# Refining a Two-Helix Minibinder Against an HxlR-Type Transcription Regulator Domain

The starting design is a 64-residue minibinder whose two helices both touch the target, an HTH hxlR-type domain-containing protein from Pseudomonadota. Proteins of this family are typically DNA-binding transcription regulators. The structures are models, and every effect on binding reported here comes from a computed interface score, not from an experiment.

Target sequence: MPCAADRLLRKLWGQWKTHVIYVLGEQQACRFGVLRRRIAGISPKVLTTRLRELEADGLVWREQENSIPPKVTYGLTKAGRAVHAVLKDIEQIDL

Starting design sequence: NHASSSLSPDELLAVIIYVGLALAVIIELYKRLMKEKDPKEKKRIAKKIEMLIELIIKKIEEAQ

Modelled complex:
């Protein structure tokens, strides 16, 4: 997880957004349940809120499959991948 | 001259976001640098700032 970048970016975005971007950047697309399991300590309610905020910020896209029950997948937009790239570069420097 | 942009609006936005976030990290490292009294640690922080600046320059050059 991006420890240094999270500490710095938390002031701008609030908690958990760097973690969500990091997990989505490591995968092409990701279901809600996978995100929740990969982000230790996040509640479903908080994860839902952070994903909605990231979608509103233009960093995350959301796609719902027409199935029963509905399956929802999340991924990074181009802007979201730019954020992920800087998070990764910052962590390499902080090593 | 040949001033037409080869970047899409999405590509330009991605560069701006990358550079803006890298600059935010540089600002925080600079604050730490100003508070640090150990010369060895000051040098380490300064090196991290230099490396971030190089990443920004590289990102801007790639966008041209």

Helix 1 of the binder supplies most of the interface. Its Asp10 and Glu11 sit near the target's Lys78, with Glu11 forming a salt bridge to it. Further along, Ile17 rests on target Ala79, Tyr18 lies against Ala85 and Val86 and hydrogen-bonds to Asp89, and Leu21 reaches Leu9, Trp13, Val83 and Val86. Val25 meets Leu8 and Ile90, Glu28 meets Leu8, and Arg32 lies close to the like-charged Arg7. Helix 2 covers the target's C-terminal end: Lys48, Met51 and Leu52 contact Ile93, while Leu55 contacts Asp89.

Each step below introduces one mutation into the best design so far, called the reference.

## Step 1. Ala24Tyr

Ala24 lies on helix 1 of the binder, between Leu21 and Val25, and makes no steady contact with the target. The mutation replaces its methyl group with a large aromatic side chain.

For Ala24Tyr, predicted binding is improved relative to the reference, and the mutant becomes the new reference. Tyr24 now rests on target Leu9 and Leu12, although Leu21 gives up its contact with Trp13. The likely reason is that the aromatic ring covers nonpolar surface that alanine is too small to reach.

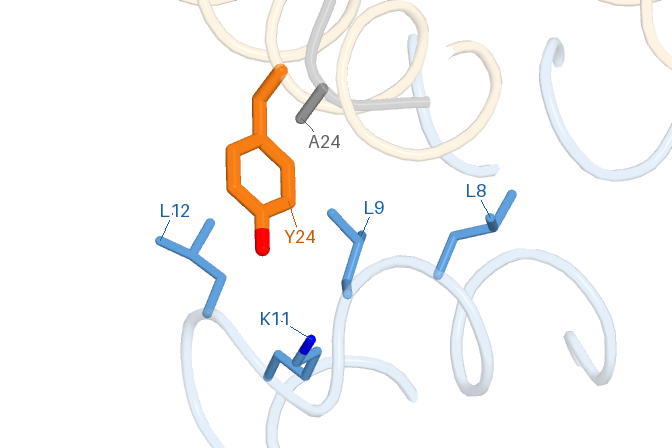
Close-up of Ala24Tyr beside target residues Leu8, Leu9, Lys11 and Leu12, with the old side chain in gray, the new one in orange and the target in blue. Dashes in these pictures mark polar contacts in a single prediction; the description keeps to bonds found in a majority of the models.

## Step 2. Glu28Gln

Glu28, one helical turn beyond Tyr24, makes only marginal contact with target Leu8 and Lys11. Glutamine has nearly the same size but carries no charge.

Assuming the binder acquires Glu28Gln, the complex with the target is predicted to be far less stable, so the reference stands. The model gives no reliable placement for the mutant, and its new contacts cannot be read. Loss of a negative charge near Lys11 may contribute, but such slight contacts do not explain so large an effect.

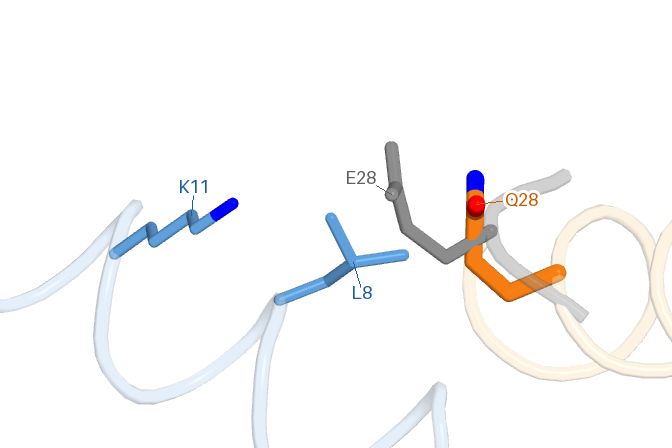
Close-up of Glu28Gln with target residues Leu8 and Lys11.

## Step 3. Ile17Leu

Ile17 sits on helix 1 against target Ala79 and Ala82. Leucine has the same number of carbon atoms, branched at a different point.

The thing to know about Ile17Leu is that it is predicted to weaken the interaction with the target greatly; the reference is kept. The mutant's pose is too uncertain to show where Leu17 goes. Since hydrophobicity hardly changes, side-chain shape is the likelier cause, though the contacts cannot confirm this.

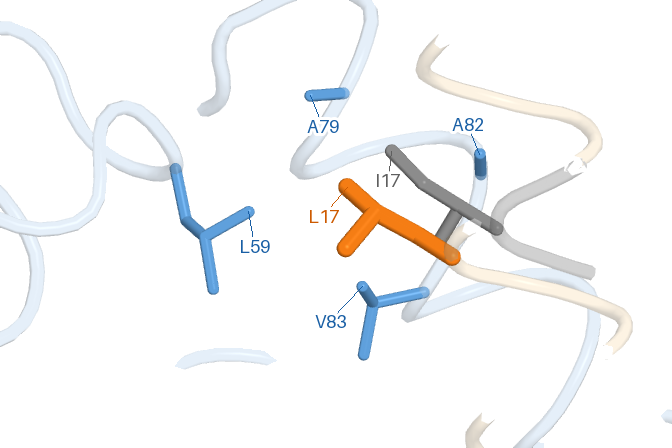
Close-up of Ile17Leu with target residues Leu59, Ala79, Ala82 and Val83.

## Step 4. Lys48Ala

Lys48, on helix 2, lies against target Ile93 and forms a salt bridge with Asp94. The mutation removes both the charge and most of the side chain.

For Lys48Ala, the computed call is binding improved relative to the reference, and the mutation is carried forward. Ala48 only grazes Ile93, Asp94 and Leu95. Elsewhere, the side chain of binder Arg44 gains a hydrogen bond to the backbone of Leu95, and Ile17 gains contact with Val83. The smaller residue perhaps leaves more room for its neighbors, and these gains may offset the lost salt bridge.

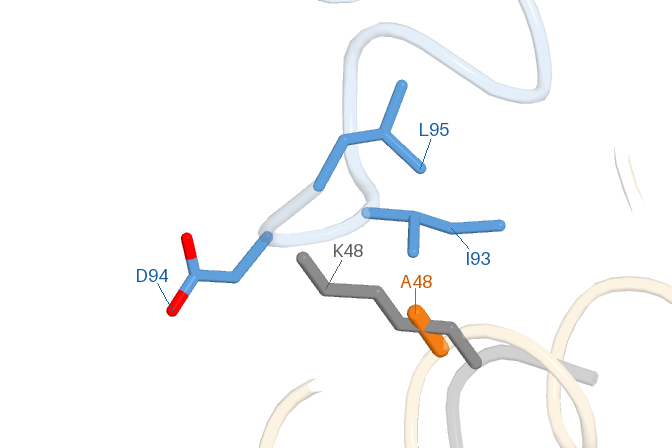
Close-up of Lys48Ala with target residues Ile93, Asp94 and Leu95.

## Step 5. Tyr18Phe

Tyr18, near the middle of helix 1, lies against target Ala85, Val86 and Asp89 and hydrogen-bonds to Asp89. Phenylalanine keeps the ring but lacks the hydroxyl group.

Assuming the binder acquires Tyr18Phe, the complex is expected to be much less stable, and the reference does not change. No trustworthy pose emerges for the mutant. The likely reason is that phenylalanine cannot replace the hydrogen bond to Asp89.

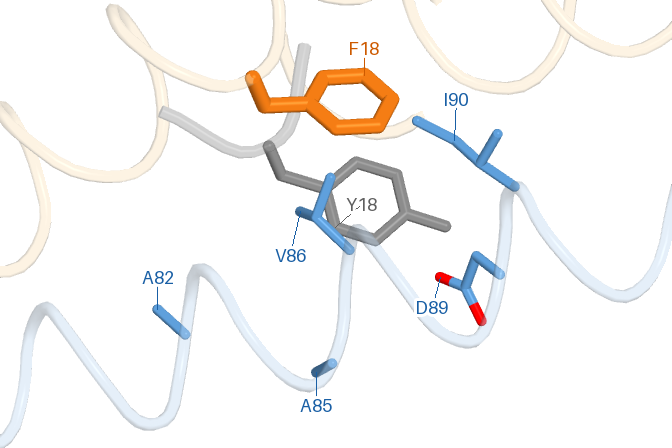
Close-up of Tyr18Phe with target residues Ala82, Ala85, Val86, Asp89 and Ile90.

## Step 6. Tyr18Arg

The same Tyr18, with its contacts to Ala85, Val86 and Asp89, is now exchanged for arginine. This side chain is long, flexible and positively charged, and so could in principle pair with Asp89.

The thing to know about Tyr18Arg is that it is predicted to weaken the interaction with the target severely; the reference remains in place. The modelled complex is again too uncertain for contacts to be assigned. Opposite charge alone apparently does not compensate for losing the aromatic ring beside Ala85 and Val86.

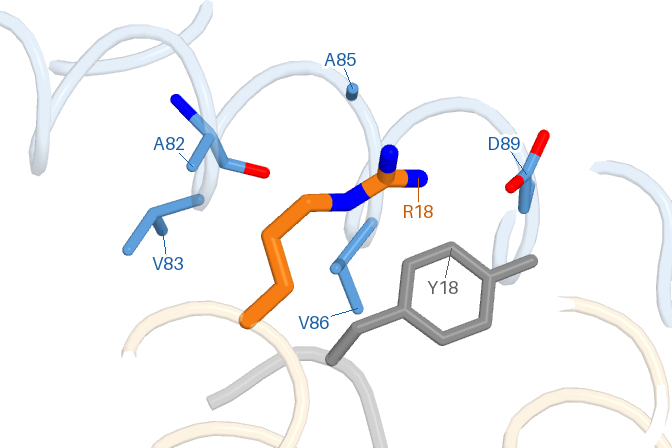
Close-up of Tyr18Arg with target residues Ala82, Val83, Ala85, Val86 and Asp89.

## Step 7. Tyr18Glu

Glutamate now takes the place of Tyr18, setting a negative charge where the tyrosine meets Ala85, Val86 and the acidic Asp89.

For Tyr18Glu, predicted binding is greatly weakened relative to the reference, which is retained. The mutant has no dependable pose of its own. Repulsion between Glu18 and Asp89, together with the loss of the ring, is a plausible cause.

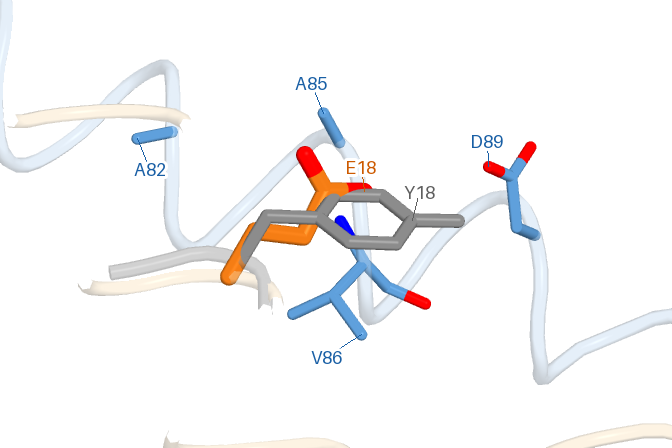
Close-up of Tyr18Glu, laid onto the earlier design's pose, with target residues Ala82, Ala85, Val86 and Asp89.

## Step 8. Leu55Lys

Leu55, on helix 2, has a single target contact, the acidic Asp89. The mutation replaces a nonpolar side chain with a long, positively charged one.

Assuming the binder acquires Leu55Lys, the complex is predicted to be more stable, and the mutant becomes the reference. Lys55 keeps the contact with Asp89 and adds a salt bridge, which is the likely source of the gain. Other contacts shift too: Ala14 reaches Lys78, while Leu29 and Ala48 reach Leu95. In exchange, Asp10 loses its salt bridge with Lys78, Ile17 its contact with Val83, and Tyr18 its packing against Asp89, though not its hydrogen bond.

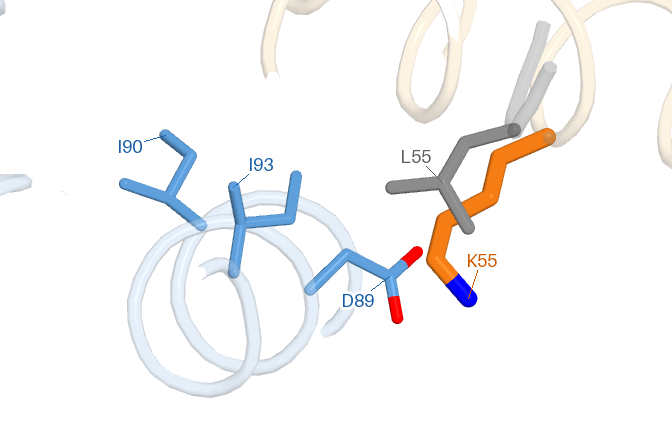
Close-up of Leu55Lys with target residues Asp89, Ile90 and Ile93.

## Step 9. Ala22Tyr

Ala22 is one turn of helix 1 beyond Tyr18 and makes only slight contact with target Val86. Tyrosine adds a large ring and a hydroxyl group.

The thing to know about Ala22Tyr is that it is predicted to weaken the interaction with the target greatly; the mutation is not kept. Yet Tyr22 does meet Val86 and Asp89, and hydrogen-bonds to Asp89. Tyr18 also gains Ala82 and Ala48 gains Ile93, while Ile17 loses Ala82 and Met51 loses Ile93. The contacts do not account for the result; crowding by the bulky side chain is one possibility.

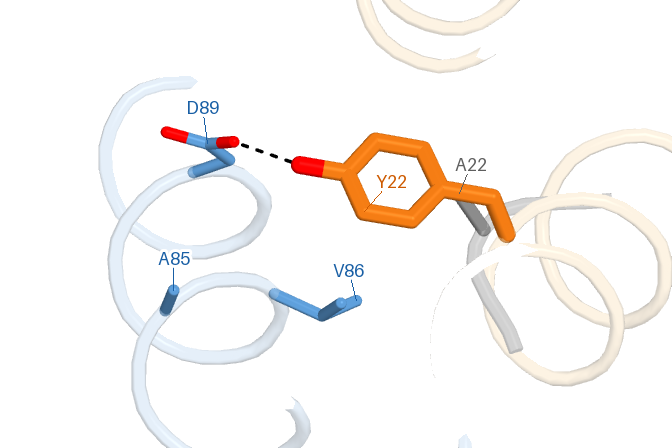
Close-up of Ala22Tyr with target residues Ala85, Val86 and Asp89.

## Step 10. Tyr18Trp

In the current reference, Tyr18 rests on Ala85 and Val86 and hydrogen-bonds to Asp89. Tryptophan is also aromatic but larger, and it has a ring nitrogen in place of the hydroxyl group.

For Tyr18Trp, the computed call is binding much weakened relative to the reference, which stays as it is. The model offers no reliable pose. The bigger, differently shaped ring system probably does not fit the space that tyrosine occupies.

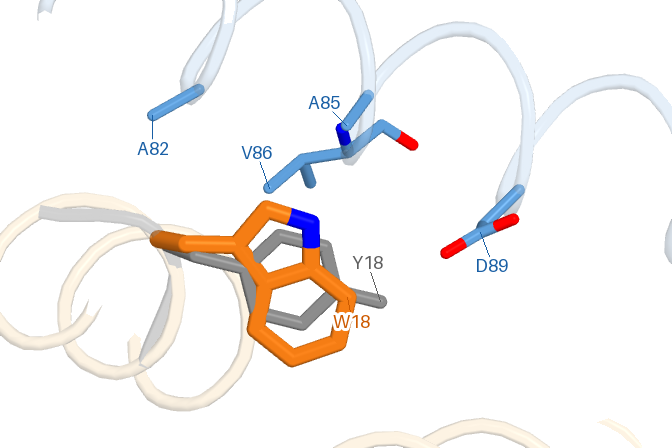
Close-up of Tyr18Trp, laid onto the earlier design's pose, with target residues Ala82, Ala85, Val86 and Asp89.

## Step 11. Tyr24Glu

Tyr24, introduced in step 1, covers target Leu9 and Leu12. Glutamate is smaller and negatively charged.

Assuming the binder acquires Tyr24Glu, the complex is predicted to be far less stable, and Tyr24 is retained. Glu24 merely grazes Leu12. Leu21 regains Trp13 and Val25 gains Leu9, but these contacts evidently do not compensate. A charged group is a poor match for a leucine surface.

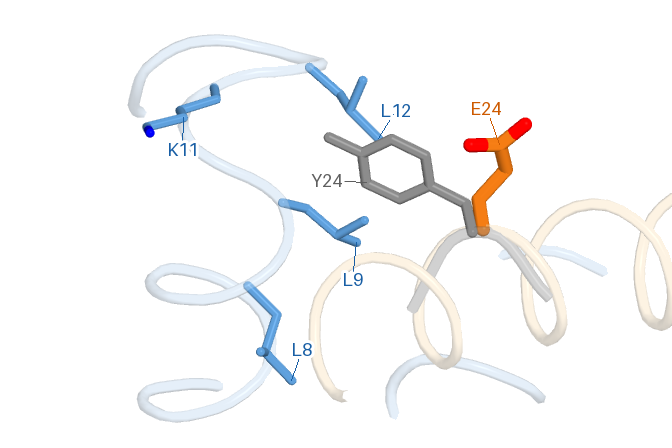
Close-up of Tyr24Glu with target residues Leu8, Leu9, Lys11 and Leu12.

## Step 12. Ala14Lys

Ala14, toward the start of helix 1, touches target Lys78. Lysine brings length and a positive charge to this position.

The thing to know about Ala14Lys is that it is predicted to weaken the interaction with the target strongly; the reference is unchanged. Lys14 leaves Lys78 and contacts Ala82 instead. Asp10 regains its salt bridge with Lys78, and Val25 gains Leu9. Despite those gains, placing a second positive charge near Lys78 is probably unfavorable.

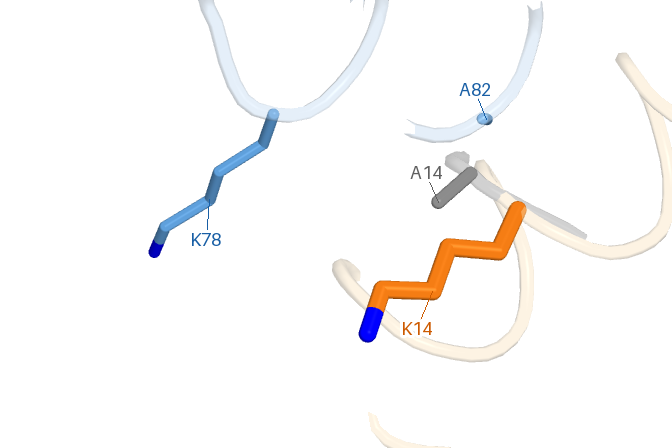
Close-up of Ala14Lys with target residues Lys78 and Ala82.

## Step 13. Tyr18Met

Methionine replaces Tyr18, again at the site bounded by Ala85, Val86 and Asp89. It is nonpolar and flexible, with neither ring nor hydroxyl group.

For Tyr18Met, predicted binding is greatly weakened relative to the reference, which is kept. No dependable pose is available. Methionine could still cover nonpolar surface, so the missing hydrogen bond to Asp89 is a likely part of the loss.

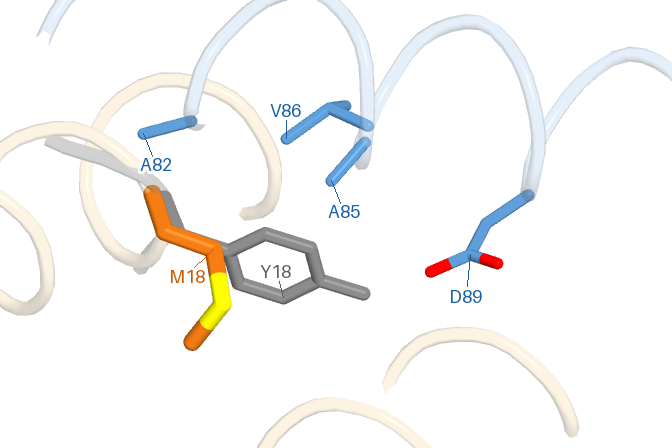
Close-up of Tyr18Met, laid onto the earlier design's pose, with target residues Ala82, Ala85, Val86 and Asp89.

## Step 14. Lys55Met

Lys55, introduced in step 8, contacts target Asp89 and forms a salt bridge with it. Methionine is of similar length but uncharged.

Assuming the binder acquires Lys55Met, the complex is expected to be much less stable, so Lys55 remains. Met55 still touches Asp89 and adds Ile93, but the salt bridge is gone, which is the probable cause. Ala14 also loses Lys78, and Arg32 no longer sits close to Arg7.

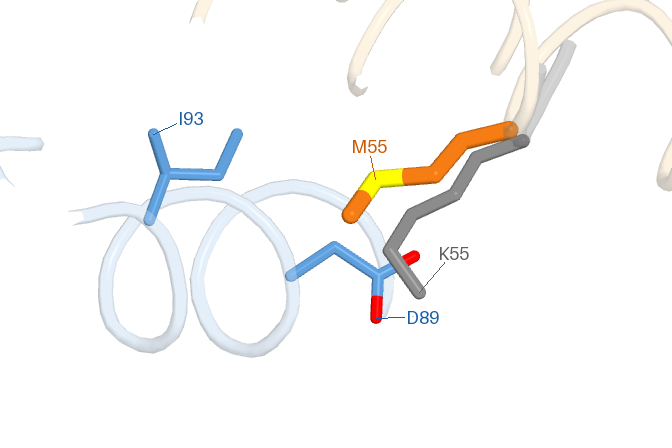
Close-up of Lys55Met with target residues Asp89 and Ile93.

## Step 15. Leu29Ala

Leu29, on helix 1, contacts target Leu8 and Leu95. Alanine shortens the side chain while keeping it nonpolar.

The thing to know about Leu29Ala is that it is predicted to weaken the interaction with the target, plainly though not drastically; Leu29 is kept. Ala29 barely meets Leu95 and loses Leu8, and Arg32 loses Leu8 as well. Reduced nonpolar contact is the likely reason.

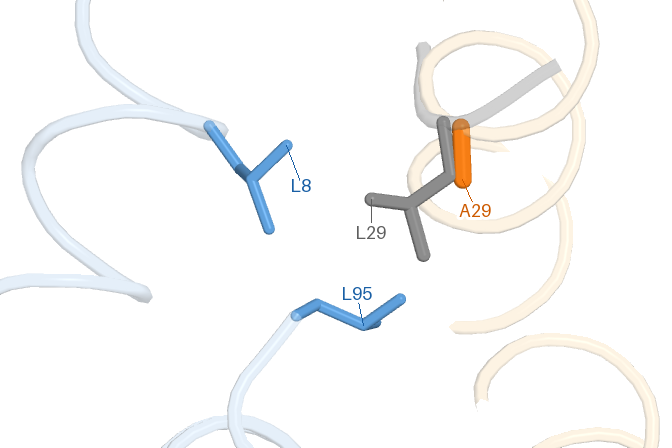
Close-up of Leu29Ala with target residues Leu8 and Leu95.

## Step 16. Arg44Met

Arg44, on helix 2, contacts target Asp94 and Leu95 and forms a salt bridge with Asp94. Methionine removes the charge.

For Arg44Met, the computed call is binding greatly weakened relative to the reference, and Arg44 stays. Met44 retains only a faint contact with Asp94. Loss of the salt bridge probably matters most.

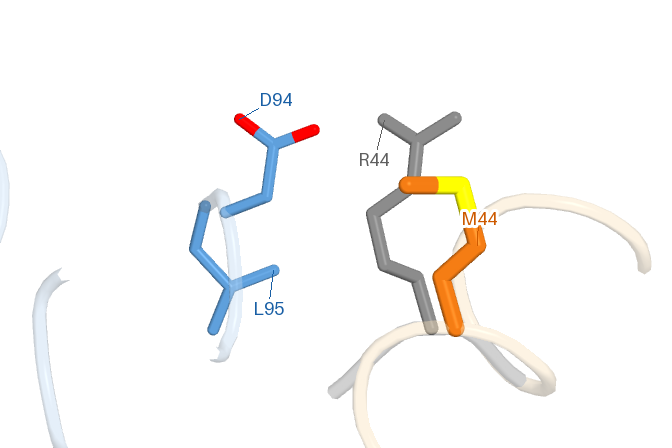
Close-up of Arg44Met with target residues Asp94 and Leu95.

## Step 17. Tyr24Arg

Tyr24, still resting on Leu9 and Leu12, is exchanged for arginine, which is long but positively charged.

Assuming the binder acquires Tyr24Arg, the complex is predicted to be far less stable, and the reference is retained. Arg24 keeps Leu12 but loses Leu9, which Val25 now contacts. As with glutamate, a charged side chain seems poorly suited to this nonpolar patch.

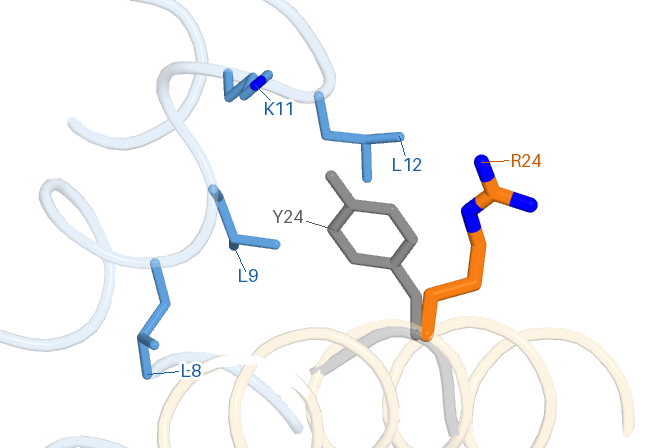
Close-up of Tyr24Arg with target residues Leu8, Leu9, Lys11 and Leu12.

## The Final Design

The best design combines Ala24Tyr, Lys48Ala and Leu55Lys, and its predicted binding is far stronger than that of the starting design.

Final design sequence: NHASSSLSPDELLAVIIYVGLALYVIIELYKRLMKEKDPKEKKRIAKAIEMLIEKIIKKIEEAQ

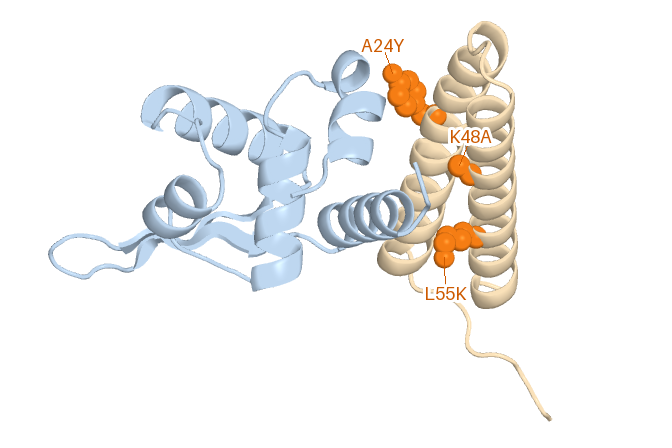
The whole final complex, with the target in pale blue, the binder in pale orange and the side chains that differ from the starting design as orange spheres.

## What This Target Wants from a Binder

The predictions favor a helix 1 that presents a mostly nonpolar face. Position 18 is the most demanding: only tyrosine, combining a ring with a hydrogen bond to target Asp89, holds up against phenylalanine, tryptophan, methionine, arginine and glutamate. Position 24 favors tyrosine over Leu9 and Leu12; alanine is weaker, and both charged residues tested are much weaker than tyrosine. Position 17 favors isoleucine over leucine, and position 29 favors leucine over alanine. Leu21 and Val25 also meet nonpolar target residues, but no substitutions test them.

Helix 2 is favored when it brings positive charge to the target's acidic residues: Lys55 to Asp89 and Arg44 to Asp94. The rule is not general, since Lys48 also pairs with Asp94 and yet alanine is preferred there. Met51 and Leu52, both untested, supply contact with Ile93.

The predictions advise against charge over the Leu9 and Leu12 patch, lysine at position 14 near Lys78, and tyrosine at position 22, even though that tyrosine gains contacts. They also favor keeping Glu28, for reasons the contacts leave unclear. More contacts do not guarantee stronger predicted binding; what matters more is whether each side chain suits the target surface it meets.